The target was a Comamonas protein involved in mRNA turnover and stability, or possibly one domain of it. Its binding site ran across several strands, the adjoining loops and part of a helix. The binder was a nanobody, numbered sequentially here rather than by an antibody scheme. All structures and binding effects described here were computed, and none was measured.

Target sequence: MKVSFFWIFSQDEKYPDCCTDIISEDGVDILACLLNDDGGQGYKNSIEWIDYGISKINKVIGNELKDFSWDRDSWGVNLRDDMAVIYSLLDDEYFVTMKINDFYDVLLRWRDFLNEDGENSVVVQK

Starting nanobody: DVQLQESGGGLVQAGGSLRLSCAASGSIIDFLLVGWWRQAPGKEREFVARIDSGGSTYLADSVKGRFTISIDSAENTLALQMNRLKPEDTAVYYCFAIGDDQYWGQGTQVTVSS

The two are predicted to dock like this:
């Protein structure tokens, strides 16, 4: 798994983005689709959604929940057993599965990246 | 210094297709990613699509299923195939690349008439 986080600068604005190898069968970067889904509200509003997801991941890992799903505007994730299934709310053909612990680590690092306005890029590789 | 040059823009009727190309002065596969943004009159520049050297893609929801992004490494070009064009796709389309720095092209106009 390789995940890169970076800021794109355009017209005095900056936008977070990521590039991952967590892709669908036809090559779509599904994890990036989920992480970038802010529903048009701006990336800072994603932090509350990410914290909520982290809370639920801990409960699934601790066997307090067997199955949990949450979504944003166009993308969602289902947490079950030791797996996270990331999917499109608009098209059943777009999904990917990854280990819940890897998803958890990416979420923590993405949250920290969004809070650190001074960093230009981060690379996570496992 | 890296230079990016877009081509393939023009006027097309709604429902039509266009193919945009972006030529780079350096090797496209050496970038972390390359892609397209667009800017309609009176609006902020918005993301359209990007692709990395391994072929991993990400497209904005508004163009998914209609646009396809690809790299031709033999020709050293980035392409955006735009199908089922709508008037709201009217914009200046900019090639961009991320490597050691961030690079932008000068833009090519796409106009979709109803």
């Amino acid at each position: 798994m390789k995940v890169s986080f970076f800021w794109i600068f355009s017209q005095d604005e900056k936008y977070p983005d990521c590039c991952t190898d967590i892709i669908s069968e036809d090559g779509v970067d599904i994890l990036a689709c989920l992480l970038n889904d802010d529903g048009g509200q701006g990336y800072k509003n994603s932090i509350e959604w990410i914290d909520y997801g982290i809370s639920k991941i801990n409960k699934v890992i601790g066997n307090e929940l067997k199955d949990f799903s949450w979504d944003r505007d166009s993308w969602g994730v289902n947490l079950r057993d030791d797996m996270a299934v990331i999917y499109s709310l608009l098209d059943d053909e777009y999904f990917v599965t990854m280990k819940i612990n890897d998803f958890y680590d990416v979420l923590l690092r993405w949250r920290d990246f969004l809070n650190e306005d001074g960093e230009n890029s981060v690379v996570v590789q496992k | 210094d890296v230079q990016l040059q877009e081509s393939g823009g023009g006027l097309v009727q709604a429902g039509g297709s266009l193919r945009l190309s972006c030529a780079a002065s350096g090797s496209i596969i050496d970038f972390l990613l390359v892609g397209w943004w667009r800017q309609a009159p009176g609006k902020e520049r918005e993301f359209v699509a990007r692709i990395d050297s391994g072929g991993s893609t990400y497209l904005a929801d508004s163009v998914k299923g209609r646009f396809t992004i690809s790299i031709d490494s033999a020709e050293n070009t980035l392409a955006l195939q735009m199908n089922r064009l709508k008037p709201e796709d009217t914009a200046v389309y900019y090639c961009f690349a991320i490597g050691d720095d961030q690079y932008w092209g000068q833009g090519t106009q796409v106009t979709v008439s109803s």

In the starting model, the nanobody's CDR1 and CDR3 lay against target F6 and I8, while its CDR2 reached target C18 to T20, the loop bearing G27 and D29, and the helix. This was the first working design.

The variant D52->N + S56->R was predicted to engage the target far less well. Binder D52 had only grazed target C19 and T20, whereas S56 had hydrogen-bonded to the T20 backbone. Arginine may have been too long for a bond made at such close range, but the variant could not be placed reliably enough to tell.

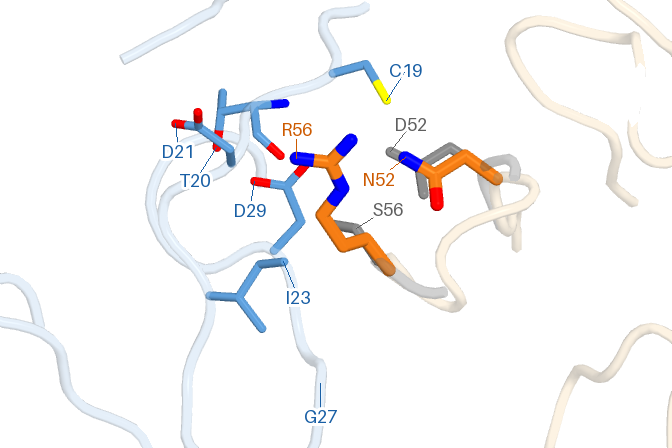
D52->N + S56->R near target C19, T20 and D29, with old side chains in gray, new ones in orange and target residues in blue. Dashes in these pictures mark polar contacts in a single prediction; the text counts only contacts that most of the models share.

With R50->S + F96->W, predicted binding fell steeply, and no trustworthy pose emerged. Binder R50 had formed a salt bridge with target D29, hydrogen-bonded to the C18 backbone and rested against C19. Serine has neither the charge nor the reach for that. Tryptophan also added bulk where F96 had met target I8, so either edit could have been responsible.

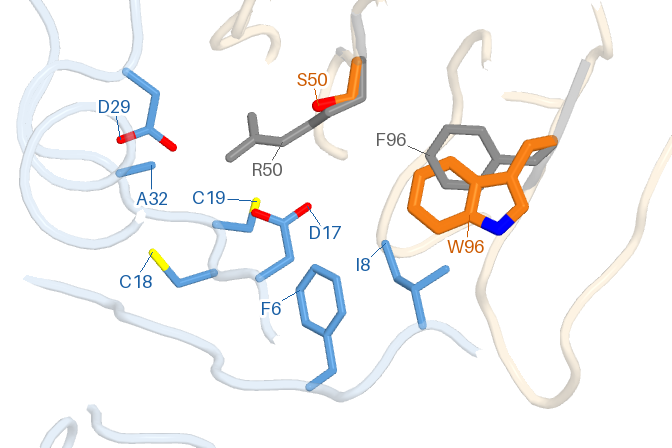
R50->S + F96->W, laid onto the earlier pose, with target I8, C18, C19 and D29.

S56->R + Q102->F was computed to be strongly destabilizing for binding. Binder Q102 had hydrogen-bonded to the backbone of target W7 and F9, which a phenylalanine side chain cannot do. With the serine at 56 also gone, the variant probably lost polar anchors in both CDR2 and CDR3, though its placement was uncertain.

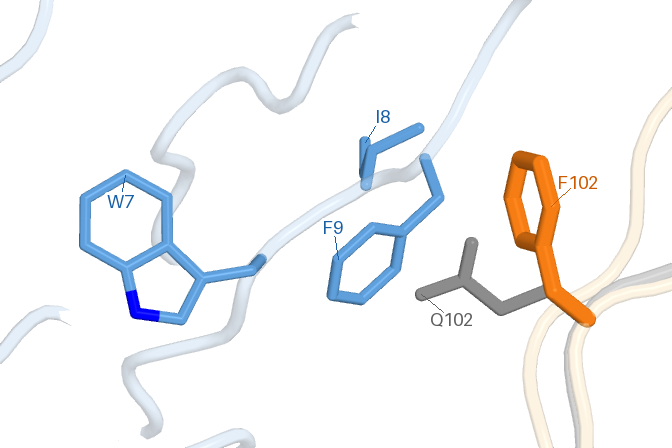
Q102->F, laid onto the earlier pose, with target W7, I8 and F9.

S56->G + F96->G reduced predicted engagement. The glycines removed the hydroxyl near target T20 and the ring against target I8, and the model found no dependable arrangement. Neither edit added bulk, which suggested that at least one of these side chains contributed more than simply fitting.

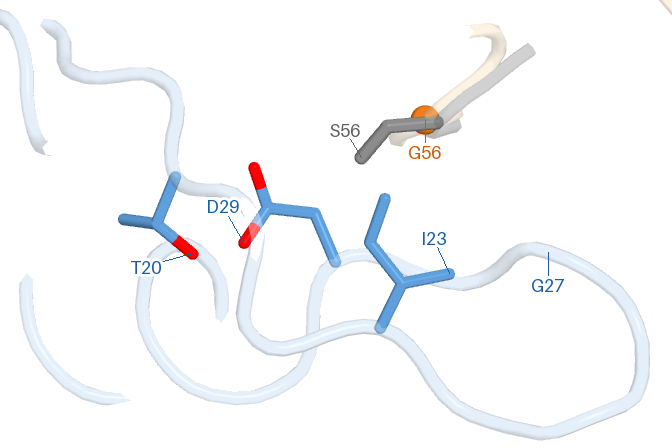
S56->G beside target T20, I23, G27 and D29.

For R50->Y + T57->L, modelled binding went down sharply. Binder T57 had paired backbone to backbone with target G27 and D29, which leucine could in principle still do. Tyrosine, however, could not replace the salt bridge from R50 to target D29. That seemed the likelier cost, although there was no reliable complex to inspect.

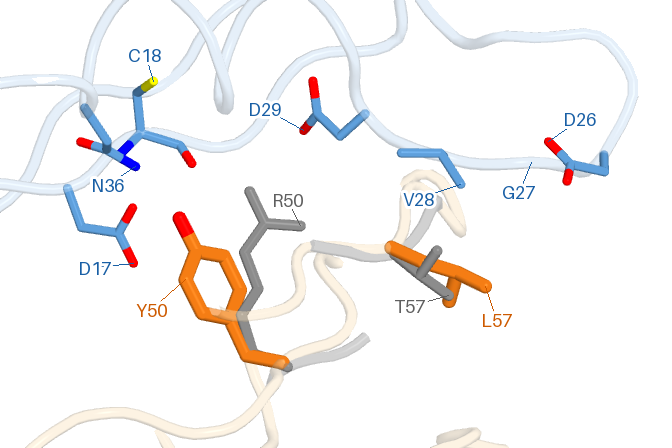
R50->Y + T57->L, laid onto the earlier pose, with target D17, C18, G27 and D29.

L33->A + I98->F was predicted to be strongly stabilizing for binding. Binder L33 had packed against target F6, whereas alanine only brushed F6 and C19. At 98, phenylalanine kept the contact with F6 but gave up the one isoleucine had made with I8. These contacts alone did not explain the gain. Perhaps the smaller residue at 33 let the surfaces settle differently, since binder R50 now also reached target D17, and binder S56 bonded to target D29. Both edits were carried into the working design.

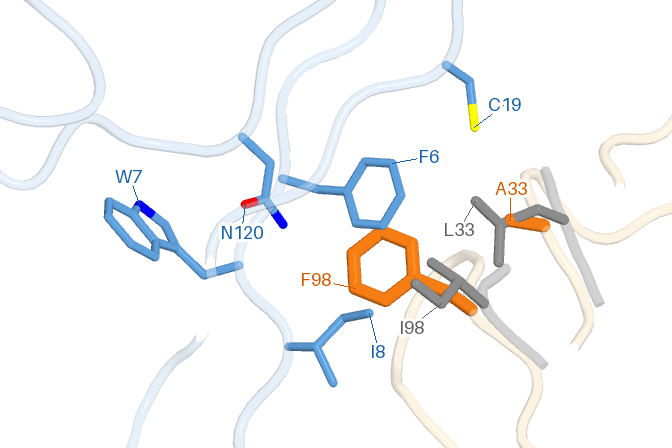
L33->A + I98->F around target F6, I8 and C19.

F96->W + Q102->S left predicted engagement far below that of the new working design. There, binder Q102 lay against target F9 and hydrogen-bonded to its backbone. Serine was probably too short to do the same, and tryptophan may have crowded target I8. No convincing pose was available to test either idea.

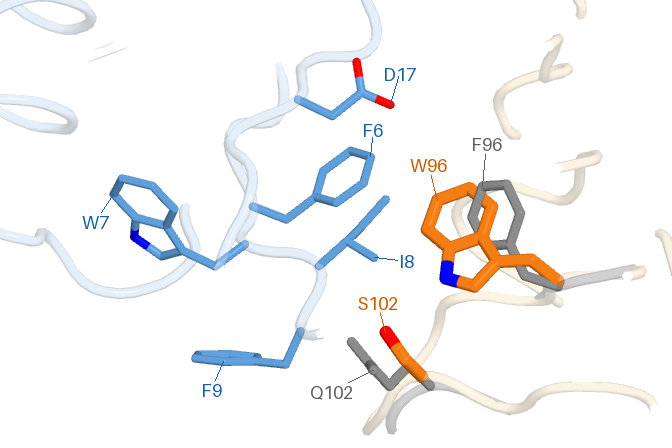
F96->W + Q102->S, laid onto the earlier pose, with target F6, I8 and F9.

With R50->K + S56->N, expected binding dropped steeply despite the conservative chemistry, and the binder's position became uncertain. Binder R50 had engaged target D17, D29 and the C18 backbone together. Lysine keeps the charge but lacks the broad guanidinium group that can serve several partners. Asparagine, likewise, may not have matched the geometry of S56 between target T20 and D29.

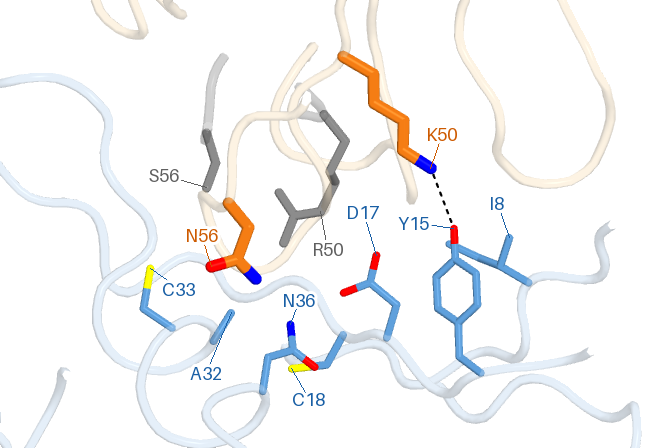
R50->K + S56->N, with target D17, C18 and the helix residues A32, C33 and N36.

L32->A + F98->I was destabilizing for binding in the prediction. Binder L32 had covered target S4 and F6, but alanine made no lasting contact. The restored isoleucine at 98 touched both F6 and I8, while binder D52 slipped off target C19. Losing the leucine's hydrophobic cover was a plausible cause, though it was not tested alone.

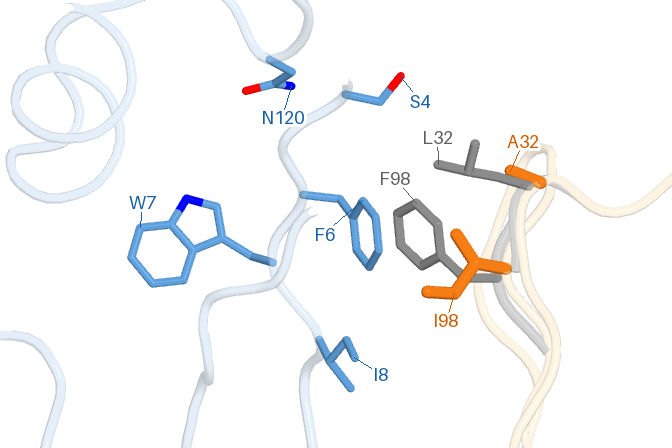
L32->A + F98->I beside target S4, F6 and I8.

D52->F + S56->L greatly reduced computed engagement and gave no well-defined complex. Binder D52 had rested against target C19, and S56 had bonded to target T20 and D29. Putting larger hydrophobic side chains here probably left those polar groups without a partner, and may have crowded them too.

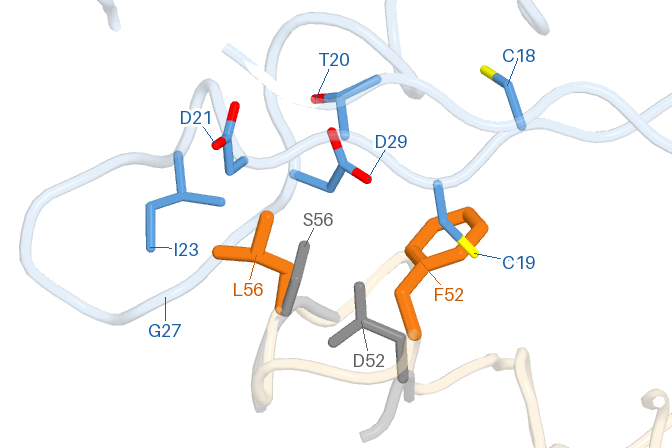
D52->F + S56->L, laid onto the earlier pose, with target C19, T20 and D29.

For L32->K + G55->S, predicted binding fell a long way. Lysine brought a charge to where binder L32 had lain on target S4 and F6, and serine added a side chain where G55 had skimmed target G27. The lysine seemed a poorer partner for F6, but the pose was too doubtful to confirm it.

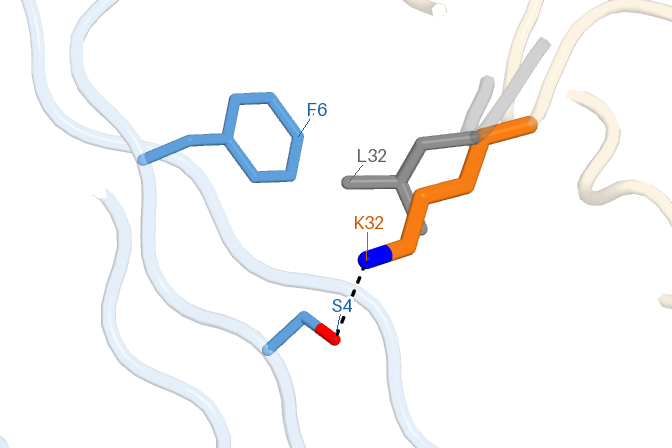
L32->K next to target S4 and F6.

S56->R + Q102->F, now made on the updated working design, was computed to be strongly destabilizing and again could not be placed securely. Arginine might have been expected to pair with target D29, and phenylalanine to stack on target F9. Evidently those possibilities did not make up for the original side chains and their hydrogen bonds.

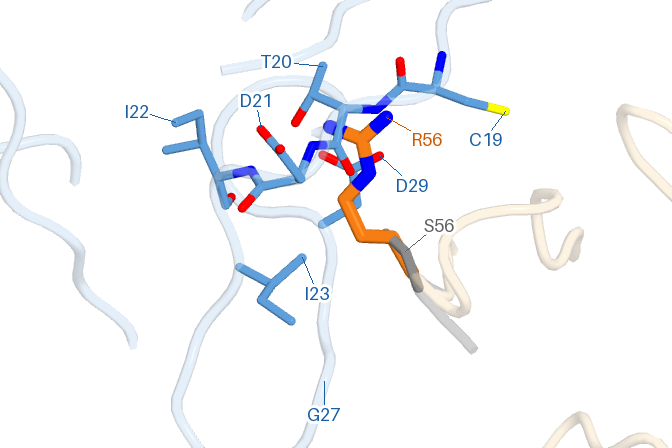
S56->R, laid onto the earlier pose, with target T20, D21, I23 and D29.

L32->W + D52->V lowered predicted engagement by a wide margin. Tryptophan kept position 32 hydrophobic but may have fitted target S4 and F6 less well than leucine, while valine removed the carboxylate beside target C19. Without a credible pose, the effects could not be separated.

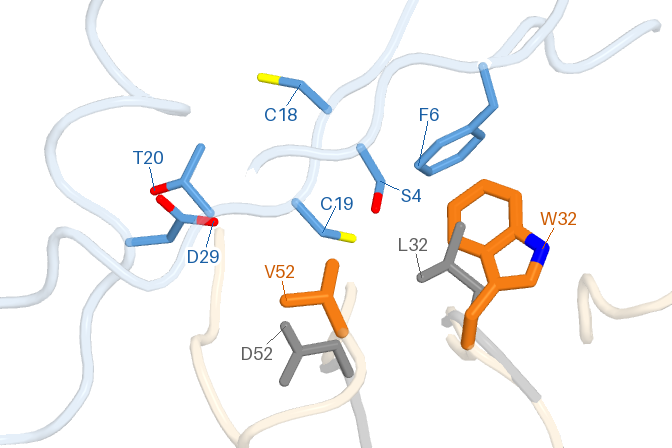
L32->W + D52->V, laid onto the earlier pose, with target S4, F6 and C19.

With T57->M + F98->I, predicted binding went up. Binder M57 kept the backbone pairing with target G27 and D29, and packed against G27 in place of threonine's additional hydrogen bond there. Isoleucine at 98 still met target F6. In the framework, binder Q39 and the backbone of R45 gained hydrogen bonds to target Q11, while binder D52 eased away from target C19.

F98->I had earlier been part of a loss, which pointed toward the methionine as the useful change without isolating it. Its flexible side chain could plausibly lie across the surface that a glycine leaves open. Both edits entered the working design.

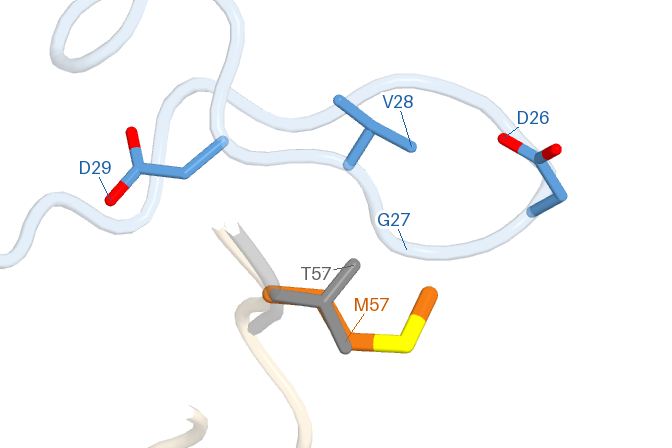
T57->M against target D26, G27, V28 and D29.

L32->R + Y58->T was predicted to be heavily destabilizing, with no settled pose. Binder L32 had covered target S4 and F6, and Y58 had lain against C33 and N36 on the target helix. A charged arginine and a short threonine probably weakened the packing in both places.

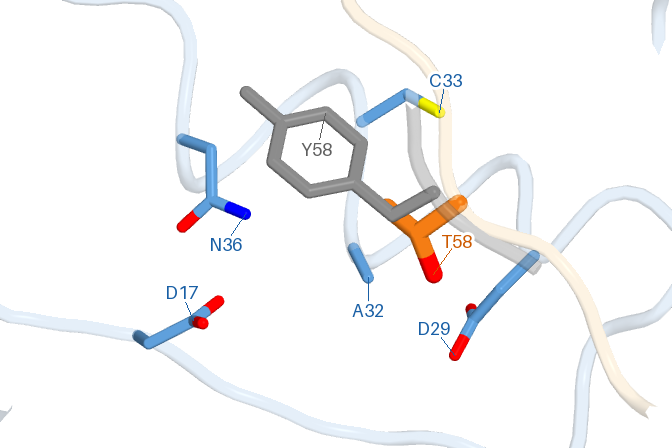
Y58->T near target A32, C33 and N36.

G55->S + Y58->L reduced modelled engagement. Binder S55 only skimmed target G27, as glycine had. Leucine at 58 still touched target C33 but no longer reached N36, suggesting that the helix was better covered by a long, flat ring, although the serine could have contributed to the loss.

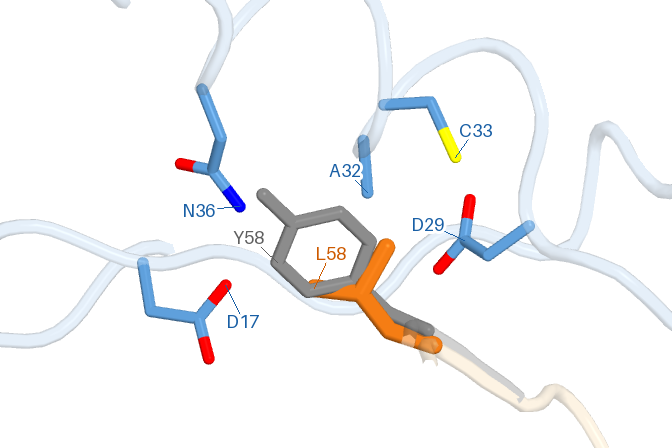
Y58->L facing target A32, C33 and N36.

For S56->L + F96->Y, expected binding went down sharply, and the placement was unreliable. Leucine could not make serine's hydrogen bonds to target T20 and D29. Tyrosine kept the ring of binder F96, but its hydroxyl may have been awkward near the nonpolar target I8.

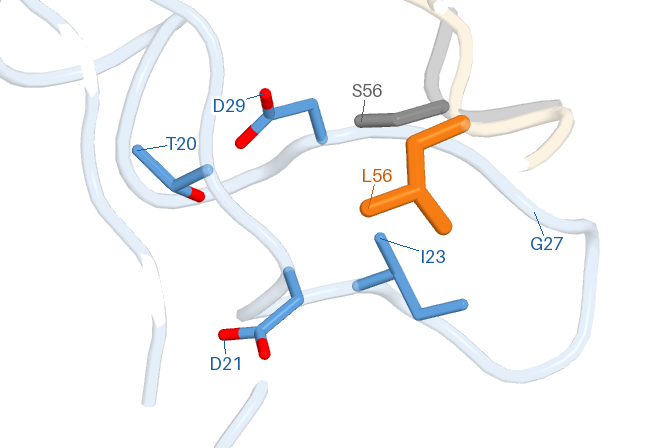
S56->L among target T20, I23, G27 and D29.

Y58->Q + I98->A was strongly destabilizing in the prediction. Binder Q58 touched target C33 and hydrogen-bonded to N36, A98 still met target F6, and W104 gained a bond to the target F9 backbone. However, binder R45 lost its backbone bond to target Q11, and R50 lost its salt bridge to target D17. The smaller side chains may have buried less surface and let the binder shift, at a cost the new bonds did not repay.

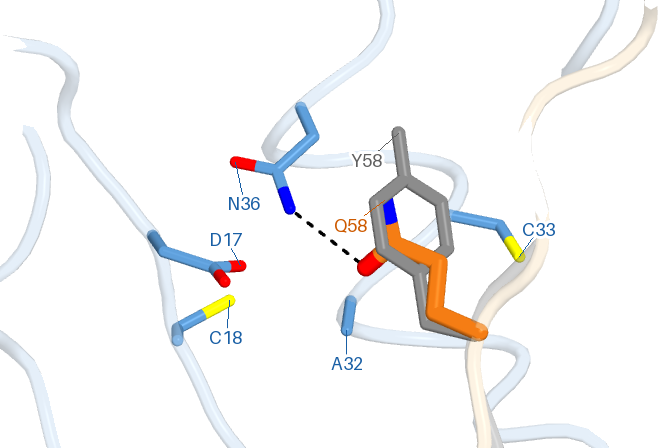
Y58->Q alongside target A32, C33 and N36.

D52->N + S56->K left computed engagement far below that of the working design. Binder D52 had only marginal contact with target C19, so suspicion fell on the loss of S56 and its bonds to target T20 and D29. Lysine's charge apparently offered no rescue, though the pose was again uncertain.

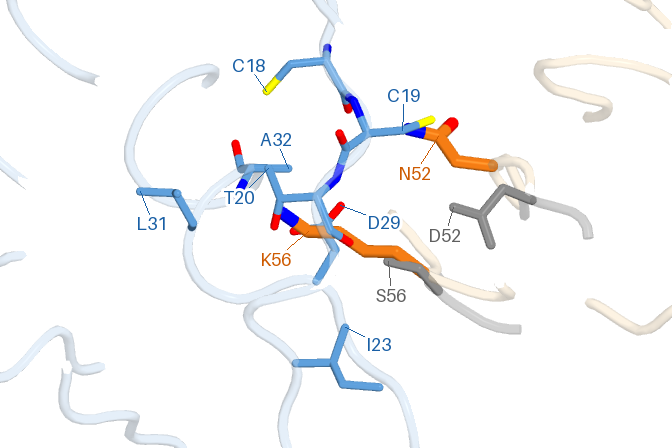
D52->N + S56->K, laid onto the earlier pose, with target C19, T20 and D29.

The best design overall was the one produced by T57->M + F98->I. Because position 98 had returned to isoleucine, it differed from the start only by L33->A + T57->M. It was predicted to bind far better than the starting nanobody, with a confidently modelled interface.

Final nanobody: DVQLQESGGGLVQAGGSLRLSCAASGSIIDFLAVGWWRQAPGKEREFVARIDSGGSMYLADSVKGRFTISIDSAENTLALQMNRLKPEDTAVYYCFAIGDDQYWGQGTQVTVSS

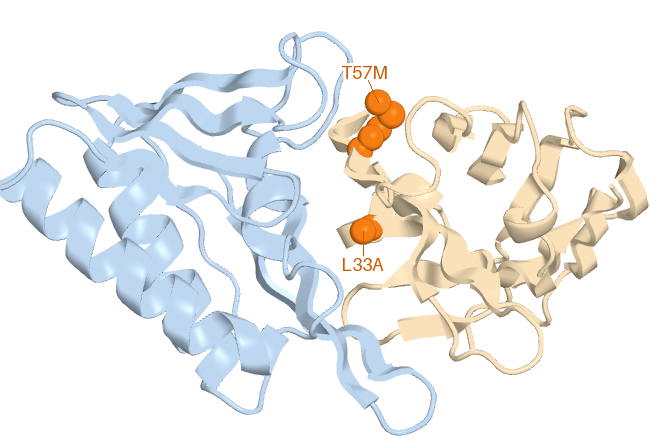
The whole final complex, with the target in pale blue, the binder in pale orange and the side chains that differ from the start as orange spheres.

The predictions favored a binder with a precise polar center and well-fitted packing around it. At the center, binder R50 engaged target D17, D29 and the C18 backbone, while the small hydroxyl of S56 served target T20 and D29. Next to it, position 57 paired its backbone with the target loop, and methionine there could also cover G27. Around these, the models favored leucine at 32 and isoleucine or phenylalanine at 98 against target F6, with a small alanine at 33. They also favored phenylalanine at 96 against target I8, tyrosine at 58 along the helix, and glutamine at 102 for the F9 backbone. In the framework, binder W37 covered target I8 and Y15, and Q39 and R45 held target Q11. Binder E44 remained close to the like-charged target E13, and no variant addressed it.

The changes to avoid, by these predictions, were replacing R50, even with lysine, replacing S56 or Q102, putting charge or a very different size at 32, altering the ring at 96, and giving up the ring at 58. Every edit was made in a pair, so these preferences were inferred from recurring patterns rather than established one residue at a time.